Interviewer: How does a small protein grip a surface that mixes exposed aromatic rings with charged side chains? That is the problem posed by this site on L-threonylcarbamoyladenylate synthase from an unclassified Parcubacteria group organism.

The target sequence is: MQILKINSSHPPKSVVHKVVEVLEQGGVIVYPTETAYGLGCDATNPQAVEKIYHIKGRKRGRPLPLIVANARMARQYAIMTPLAEKLAKKFWPGPLTLVLKMKNGVRLHGVKQCTAAIRISSHPVARALSHALGKPLIATSANKSGFSVCYGVFCIKKSLQRAFFKVDLVLDAGKLPKQSPSTIVDAQSEKIEILRQGAVDPRSVKLSEKLRPQLF

The starting 89-residue minibinder is: QDNFFDLSGLSPERQQAFLEVMMMMMEVVYEGPEGDEDGENSRLRLTDAQFDEASARLQEFGRTGSEEAEQAIRDFLTEHFPELVAALQ

Predicted structure:
């Protein structure tokens, strides 16, 4: 496990380039996000995504969260419903994950039932990596399944010590502020469905009272 | 080997074979329901000695891509988990 110290406010282009080379070769990284340290890889690489499941000790289930660099990338991979656009406008960049139907013909791994769980991260490192990679970045928590969320490298090393695959690169941004995970909303239809309560207040996501069917 | 696990030097067929073994291991070696961030889901069904042996065979397969190395990890899974391997048919 290689550890690279990084300035989380302004990641140097040379560091971003090195990390992207690792990602392009199917490598697995740990990197800072606005919620916690993320465990990630190129979401379009099936072998890399399968390494994520082994590292976490996690069978397939709900989609692995993805970070995209911007709204254009989000629309490239997923169908942005009118509800999703409104939620994205209010909460992105930030700790809101939207579950959306994948566009026809896109290849993503770590997904279930042709859906993707995506957000635009507010963390400069996470956004820079997805932008430079030009592809969605897996963004699950950097801990073994069933273990506490990690906000520092010592926790990550302890949590991930027994796996068939190793993390190739850890971007050490120091101790992160303790935060809730992202809130997960199913935004495939015009009906808001909160799948996980996280950093965003569920009442704040009810932008769509005007969209409720019984009003019209 | 504690190095970057880079399969790009293998043929597409050998890369696909490796992926199939990784997926089989996920189903056979991990116990519990489909992945969830709660509780004690996805524990290993392996002793420490079995983990070390499986890891060594998997690393050799990833390094060489050889059919012999593939068969060695598949034989390990069949020997220790014959009913689970059979259930993947």
């Amino acid at each position: 496990m290689q550890i690279l110290k990084i300035n989380s406010s302004h990641p140097p282009k040379s560091v971003v380039h090195k990390v992207v080379e690792v990602l392009e070769q199917g490598g697995v990284i740990v990197y800072p996000t606005e919620t916690a340290y993320g465990l990630g890889c190129d979401a379009t690489n099936p072998q890399a995504v399968e390494k994520i499941y082994h590292i976490k000790g996690r069978k397939r289930g709900r989609p692995l969260p993805l970070i995209v660099a911007n709204a254009r990338m989000a629309r490239q991979y997923a169908i942005m419903t009118p509800l999703a656009e409104k939620l994205a406008k209010k909460f992105w960049p930030g700790p809101l994950t939207l579950v959306l139907k994948m566009k026809n013909g896109v290849r993503l791994h770590g997904v279930k039932q042709c859906t993707a769980a995506i957000r635009i991260s507010s963390h400069p490192v996470a956004r820079a990596l997805s932008h430079a990679l030009g592809k969605p970045l897996i963004a699950t928590s950097a801990n073994k399944s069933g273990f506490s969320v990690c906000y520092g490298v010592f926790c990550i090393k302890k949590s991930l010590q027994r796996a068939f695959f190793k993390v190739d690169l850890v971007l050490d941004a120091g101790k992160l502020p303790k935060q809730s995970p992202s809130t997960i909303v199913d935004a495939q239809s015009e009906k808001i469905e909160i799948l996980r309560q996280g950093a965003v207040d569920p009442r704040s996501v009810k932008l769509s009272e005007k969209l409720r069917p019984q009003l019209f | 080997q504690d190095n970057f696990f880079d399969l790009s030097g293998l043929s597409p067929e050998r890369q696909q074979a490796f992926l199939e073994v990784m997926m089989m291991m996920m189903e056979v070696v991990y116990e519990g329901p489909e992945g969830d961030e709660d509780g004690e889901n996805s524990r290993l069904r392996l002793t420490d000695a079995q983990f070390d042996e499986a890891s060594a065979r998997l690393q050799e397969f990833g390094r060489t891509g050889s059919e012999e190395a593939e068969q060695a990890i598949r034989d390990f899974l069949t020997e220790h988990f014959p009913e689970l391997v059979a259930a993947l048919q």

Designer: Rings generally suit nonpolar cover, while charges need partners or water. All structures and binding effects here are model predictions, and experiments might show otherwise.

Interviewer: What happens with binder Phe51 to Tyr and Ala54 to Leu?

Designer: Both sit in the third helix against target Phe164, and Phe51 also touches target Arg162 and Ala163. The mutant underperforms badly in silico, with no reliable placement on the target. Either the added hydroxyl or the extra bulk could be responsible.

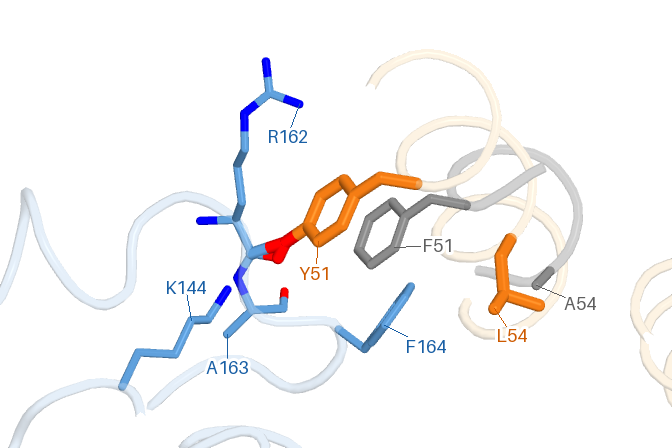
Phe51 to Tyr and Ala54 to Leu near target Arg162, Ala163 and Phe164, with old side chains gray, new ones orange and target residues blue. Only one of the repeated predictions is pictured each time, with dashes for its possible hydrogen bonds; the text goes by what most predictions agree on, which may be fewer bonds.

Interviewer: And Gln15 to Leu with Tyr30 to Leu?

Designer: Gln15, in the second helix, makes a backbone hydrogen bond to target Gln47. Tyr30, in the following loop, rests on target His54 and Gly57 and hydrogen-bonds to the His54 backbone and to target Lys59. The pair is computed to be strongly unfavorable, leaving the pose uncertain. Losing tyrosine's ring and hydroxyl may contribute.

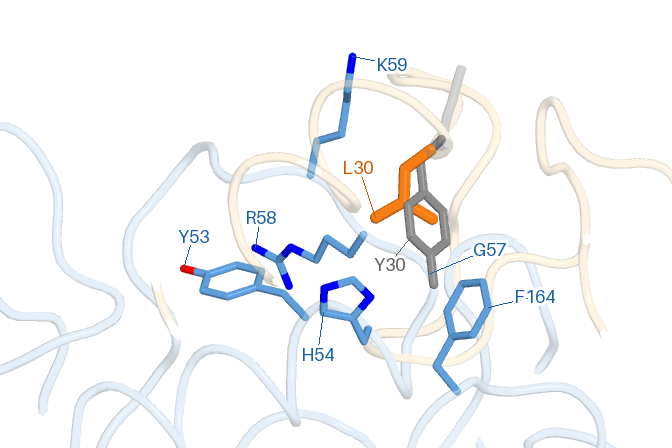
Tyr30 to Leu, overlaid on the earlier pose, near target His54, Gly57 and Lys59.

Interviewer: What about Tyr30 to Glu, Asp36 to Asn and Leu44 to Asn?

Designer: All are loop residues. Tyr30 lies on target His54, Asp36 grazes target Arg58 and Ser145, and Leu44 leans on target Arg162. This mutant heavily underperforms in silico and has no dependable pose. Replacing two packing side chains with smaller polar ones is a plausible cause.

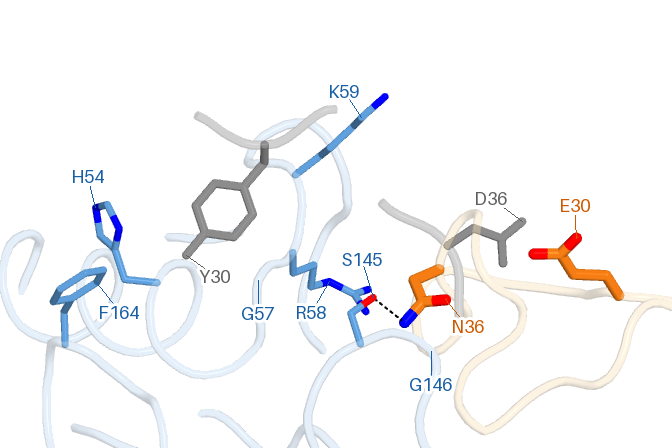
Asp36 to Asn and Tyr30 to Glu near target His54, Arg58 and Ser145.

Interviewer: Suppose Tyr30 goes to Phe, with Asp2 to Leu and Leu44 to Trp?

Designer: Tyr30 and Leu44 have those same contacts, and Asp2 only brushes target Met1 and Lys166. The combination is computed to be very unfavorable, without a trustworthy pose. Phenylalanine keeps the ring, so the hydroxyl may matter, though the bulky tryptophan could also be to blame.

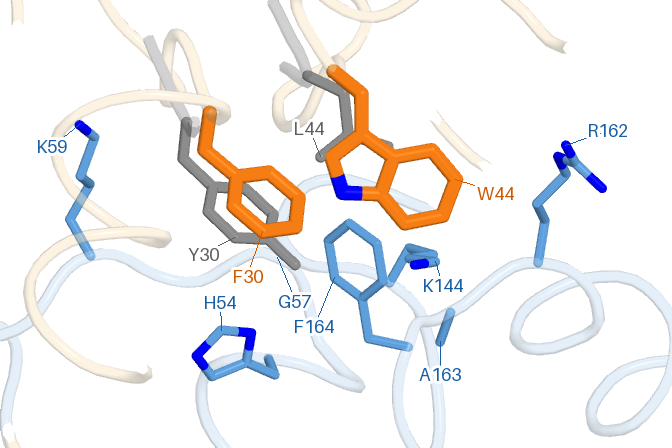
Tyr30 to Phe and Leu44 to Trp near target His54, Gly57 and Arg162.

Interviewer: How do Phe18 to Trp, Pro33 to Leu and Ser42 to Thr fare?

Designer: Phe18, in the second helix, contacts target Phe165. In the loop, Pro33 skims target Lys59, while Ser42 touches target Gly57 and hydrogen-bonds to its backbone. The mutant underperforms by a wide margin in silico. Trp18 additionally reaches target Gln47 and Lys51, Thr42 keeps the hydrogen bond, and Leu33 has no lasting contact. However, binder Gly35 loses its backbone bond to Lys59, and binder Glu37 its salt bridge to target Arg58, suggesting a disturbed loop.

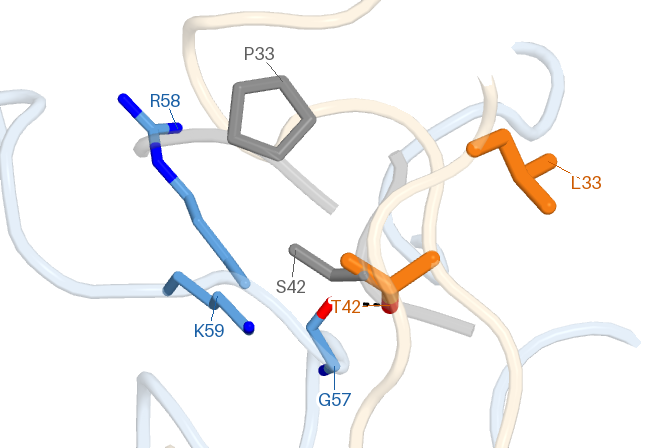
Ser42 to Thr and Pro33 to Leu near target Gly57, Arg58 and Lys59.

Interviewer: What of Met26 to Arg and Thr78 to Val?

Designer: Met26, in the second helix, lies against target Tyr53, His54, Arg58 and Lys59. Thr78, in the fourth, has no regular target contact. This mutant outperforms the start in silico and becomes the running best. Arg26 still touches Tyr53, Arg58 and Lys59, and adds a salt bridge to target Glu50 and a hydrogen bond to the Lys59 backbone. A long stem with a charged tip seems to suit this spot, though Val78, still off the interface, may contribute.

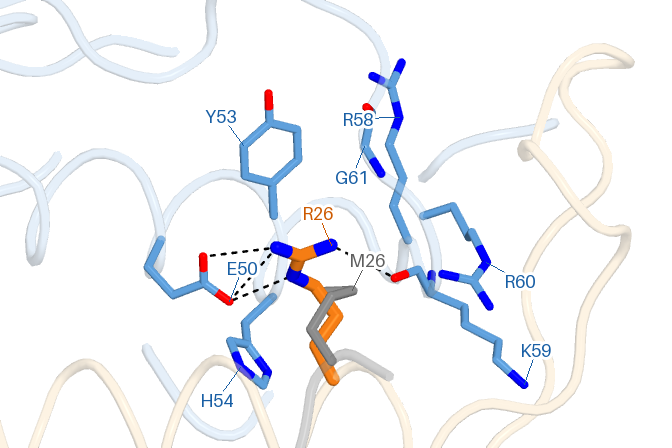
Met26 to Arg near target Glu50, Tyr53, Arg58 and Lys59.

Interviewer: And Arg26 to Leu with Asp6 to His?

Designer: Arg26 holds that bridge to target Glu50, and Asp6, in the first helix, touches target Gln25. The mutant performs about equally in silico, so the running best stays. His6 hardly reaches Gln25. Leu26 covers target Tyr53, His54 and Lys59, and binder Met22 regains contact with target Lys51 and His54. Nonpolar packing may therefore compensate for the salt bridge.

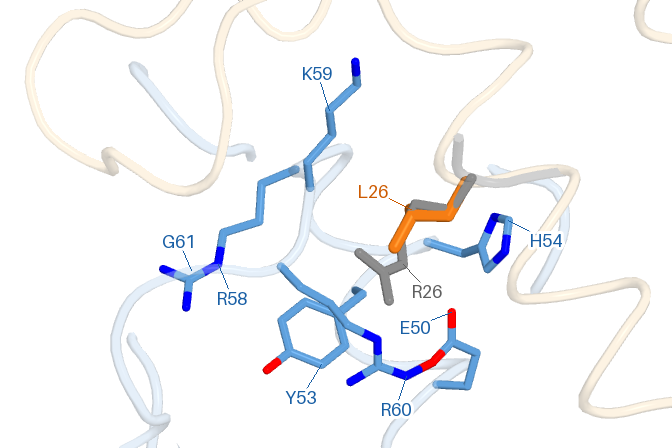
Arg26 to Leu near target Glu50, Tyr53, His54 and Lys59.

Interviewer: What comes of Val29 to Lys and Ser55 to Asp?

Designer: They meet target Phe164 from the second and third helices. Together the substitutions are computed to be highly unfavorable, and no convincing pose emerges. Burying charges against a nonpolar ring is probably costly.

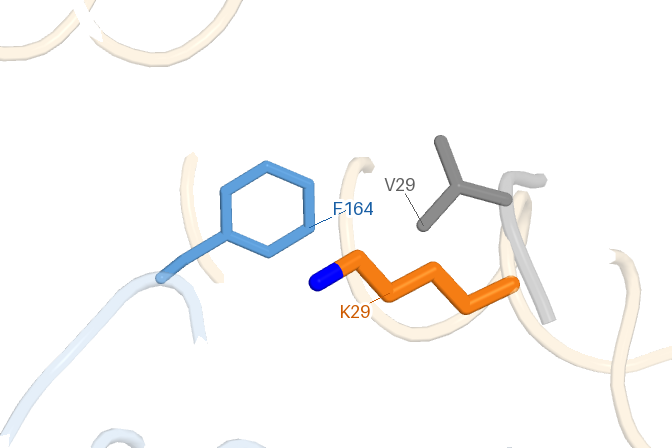
Val29 to Lys, overlaid on the earlier pose, beside target Phe164.

Interviewer: How about Gly32 to Pro with Ala54 to Leu?

Designer: Gly32, in the loop, scarcely touches target Lys59, and Ala54 faces target Phe164. The pair is computed to be favorable and joins Arg26 and Val78 in the running best. Pro32 now rests on Lys59, and Leu54 on Phe164, perhaps covering the ring more fully. Since leucine is tolerated here, Tyr51 becomes the likelier culprit in the first mutant, although the surrounding sequence differs.

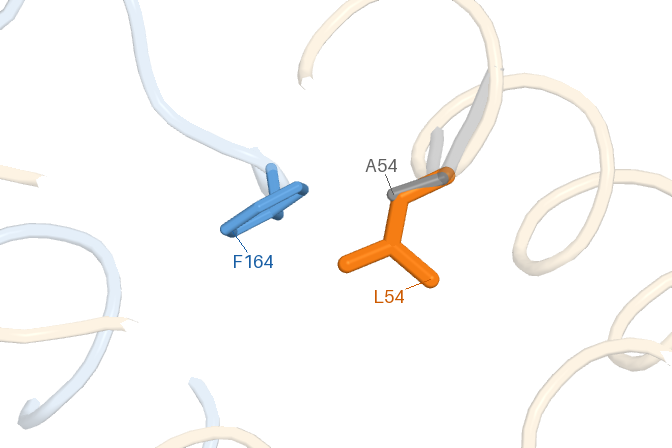
Ala54 to Leu beside target Phe164.

Interviewer: And Phe5 to Ile with Phe51 to Ser?

Designer: Phe5, in the first helix, touches target Phe165 and makes a backbone hydrogen bond to target Lys51. Phe51 covers target Arg162, Ala163 and Phe164. In silico the mutant underperforms severely, its position unresolved. Removing both rings likely leaves the target's phenylalanines poorly covered.

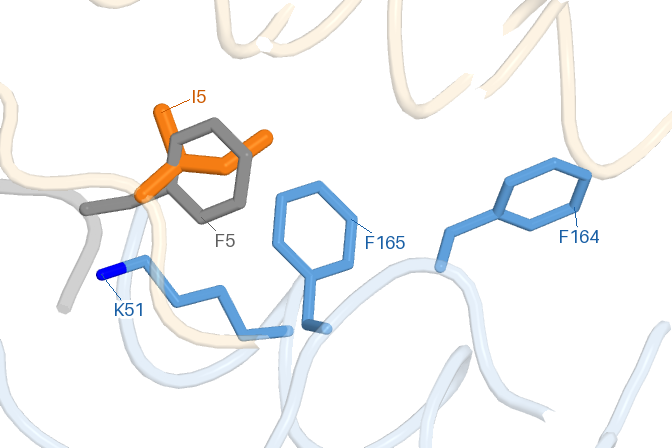
Phe5 to Ile, overlaid on the earlier pose, near target Lys51, Phe164 and Phe165.

Interviewer: What about Phe5 to Tyr, Val29 to Met and Gly39 to Pro?

Designer: Phe5 and Val29 touch target Phe165 and Phe164 respectively, while Gly39, in the loop, grazes target Arg58, Arg62 and Ser145. The set is computed to be markedly unfavorable. Tyr5 and Met29 keep their partners and Pro39 brushes target Arg60, but the binder shifts, and its Tyr30 loses its hydrogen bonds to target His54. Added bulk or a stiffer loop might cause the shift.

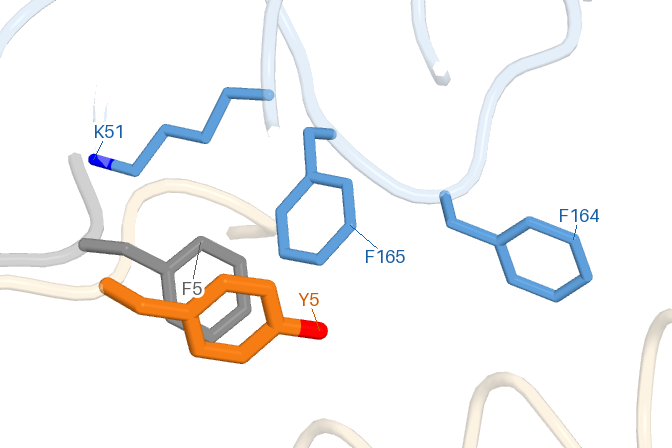
Phe5 to Tyr near target Lys51, Phe164 and Phe165.

Interviewer: What do Asp6 to Tyr, Pro32 to Asp and Glu79 to Arg do?

Designer: Asp6 touches target Gln25, Pro32 touches target Lys59, and Glu79, in the fourth helix, has no stable partner on the target. The mutant outperforms the running best in silico, and all three substitutions carry forward. Asp32 stays against Lys59, while neither Tyr6 nor Arg79 holds a target contact. Binder Phe4 takes over target Phe165 from Phe5, and binder Ser8 reaches Gln25. The first helix may settle better, but the contacts offer no clear explanation.

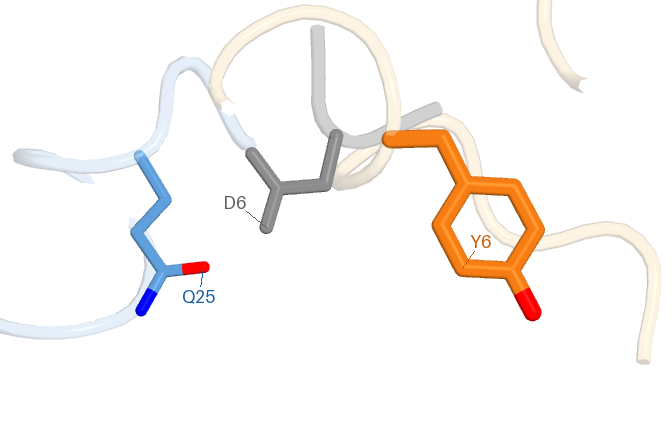
Asp6 to Tyr near target Gln25.

Interviewer: And Glu27 to Phe, Asn41 to Asp and Asp48 to Glu?

Designer: Glu27, in the second helix, now forms a salt bridge with target Arg60, and Asp48, in the third, with target Arg162. Asn41, in the loop, skims target Gly146. This mutant underperforms drastically in silico, with no credible pose. Removing one bridging acid and lengthening another could upset both pairings.

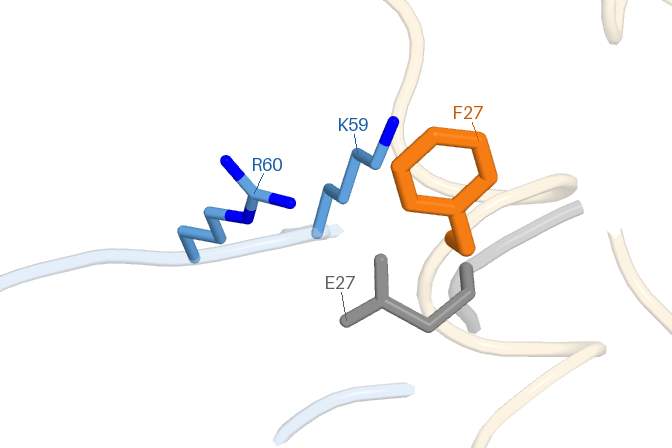
Glu27 to Phe, overlaid on the earlier pose, near target Lys59 and Arg60.

Interviewer: How does Glu27 to Asp with Leu58 to Phe compare?

Designer: Glu27 pairs with target Arg60, and Leu58, in the third helix, touches target Phe164 and Phe165. The change is computed to be unfavorable. Asp27 loses the bridge, presumably being too short, and only grazes target Lys59. Phe58 keeps both partners, but binder Phe4 loses Phe165, possibly through crowding.

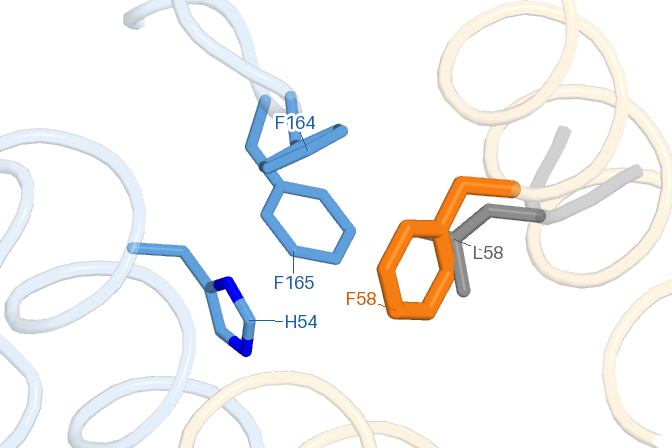
Leu58 to Phe near target His54, Phe164 and Phe165.

Interviewer: What happens with Phe5 to Tyr, Arg26 to Tyr and Leu54 to Arg?

Designer: Phe5 now touches target Val22 and Asp168, Arg26 bridges to target Glu50, and Leu54 covers target Phe164. The trio is computed to be deeply unfavorable, and the pose is doubtful. A charge beside Phe164 is one suspect, and a rigid ring at binder position 26 another.

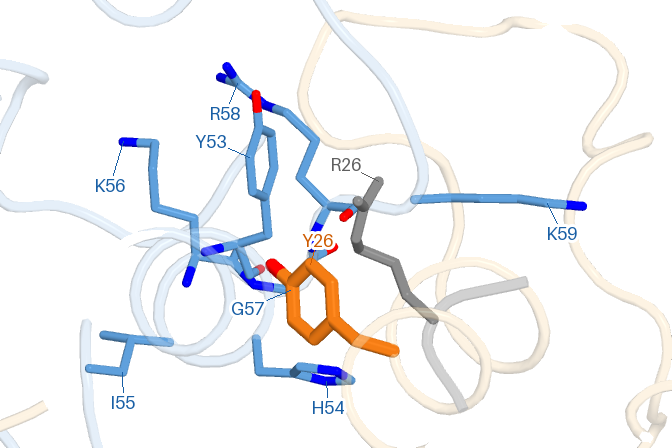
Arg26 to Tyr, overlaid on the earlier pose, near target Tyr53, His54, Arg58 and Lys59.

Interviewer: And Gln15 to Arg with Leu46 to Ile?

Designer: Gln15 makes its backbone hydrogen bond to target Gln47, and Leu46, in the loop, rests on target Phe164. The mutant greatly underperforms in silico. Both contacts survive, yet the binder moves: its Arg26 leaves target Arg58 and Lys59, and its Tyr30 reaches target Arg162. The contacts do not reveal which substitution drives this.

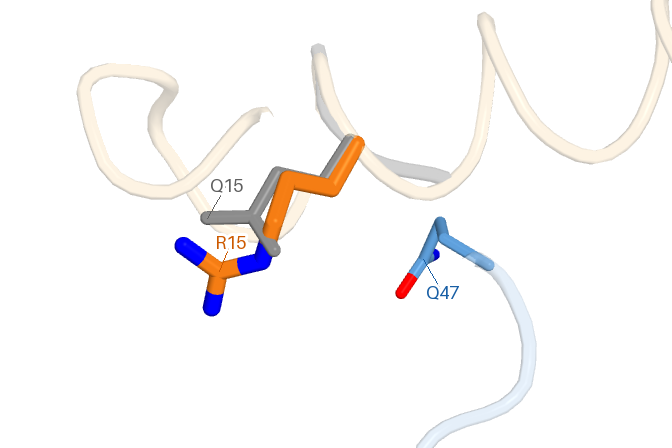
Gln15 to Arg beside target Gln47.

Interviewer: Which design comes out best overall?

Designer: The one carrying Tyr6, Arg26, Asp32, Leu54, Val78 and Arg79. It far outperforms the start in silico, with a confidently predicted interface.

Its sequence is: QDNFFYLSGLSPERQQAFLEVMMMMREVVYEDPEGDEDGENSRLRLTDAQFDELSARLQEFGRTGSEEAEQAIRDFLVRHFPELVAALQ

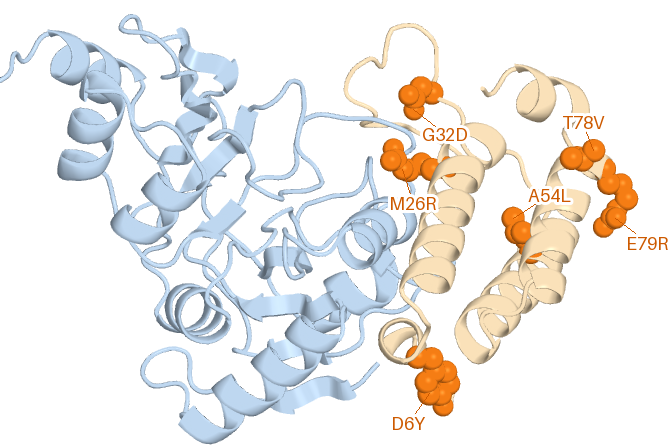
The whole final complex, target pale blue and binder pale orange, with side chains that differ from the start as orange spheres.

Interviewer: So what does this target want from a binder?

Designer: The predictions favor largely nonpolar cover for its two phenylalanines. Binder Met25, Val29, Leu46, Phe51, Leu54 and Leu58 surround target Phe164, while binder Phe4, Phe18, Met22 and Leu58 meet target Phe165. They also favor tyrosine at binder position 30, offering target His54 both a ring and hydrogen bonds. At binder position 26, arginine can pack while pairing with target Glu50, though leucine appears workable. Acids suit the target's arginines: binder Glu27 for Arg60, Asp38 for Arg62, and Asp48 and Asp52 for Arg162.

Avoid charges against Phe164, replacing binder Phe51 or Tyr30, and shortening Glu27. Because the substitutions always come in groups, each of these preferences remains an inference.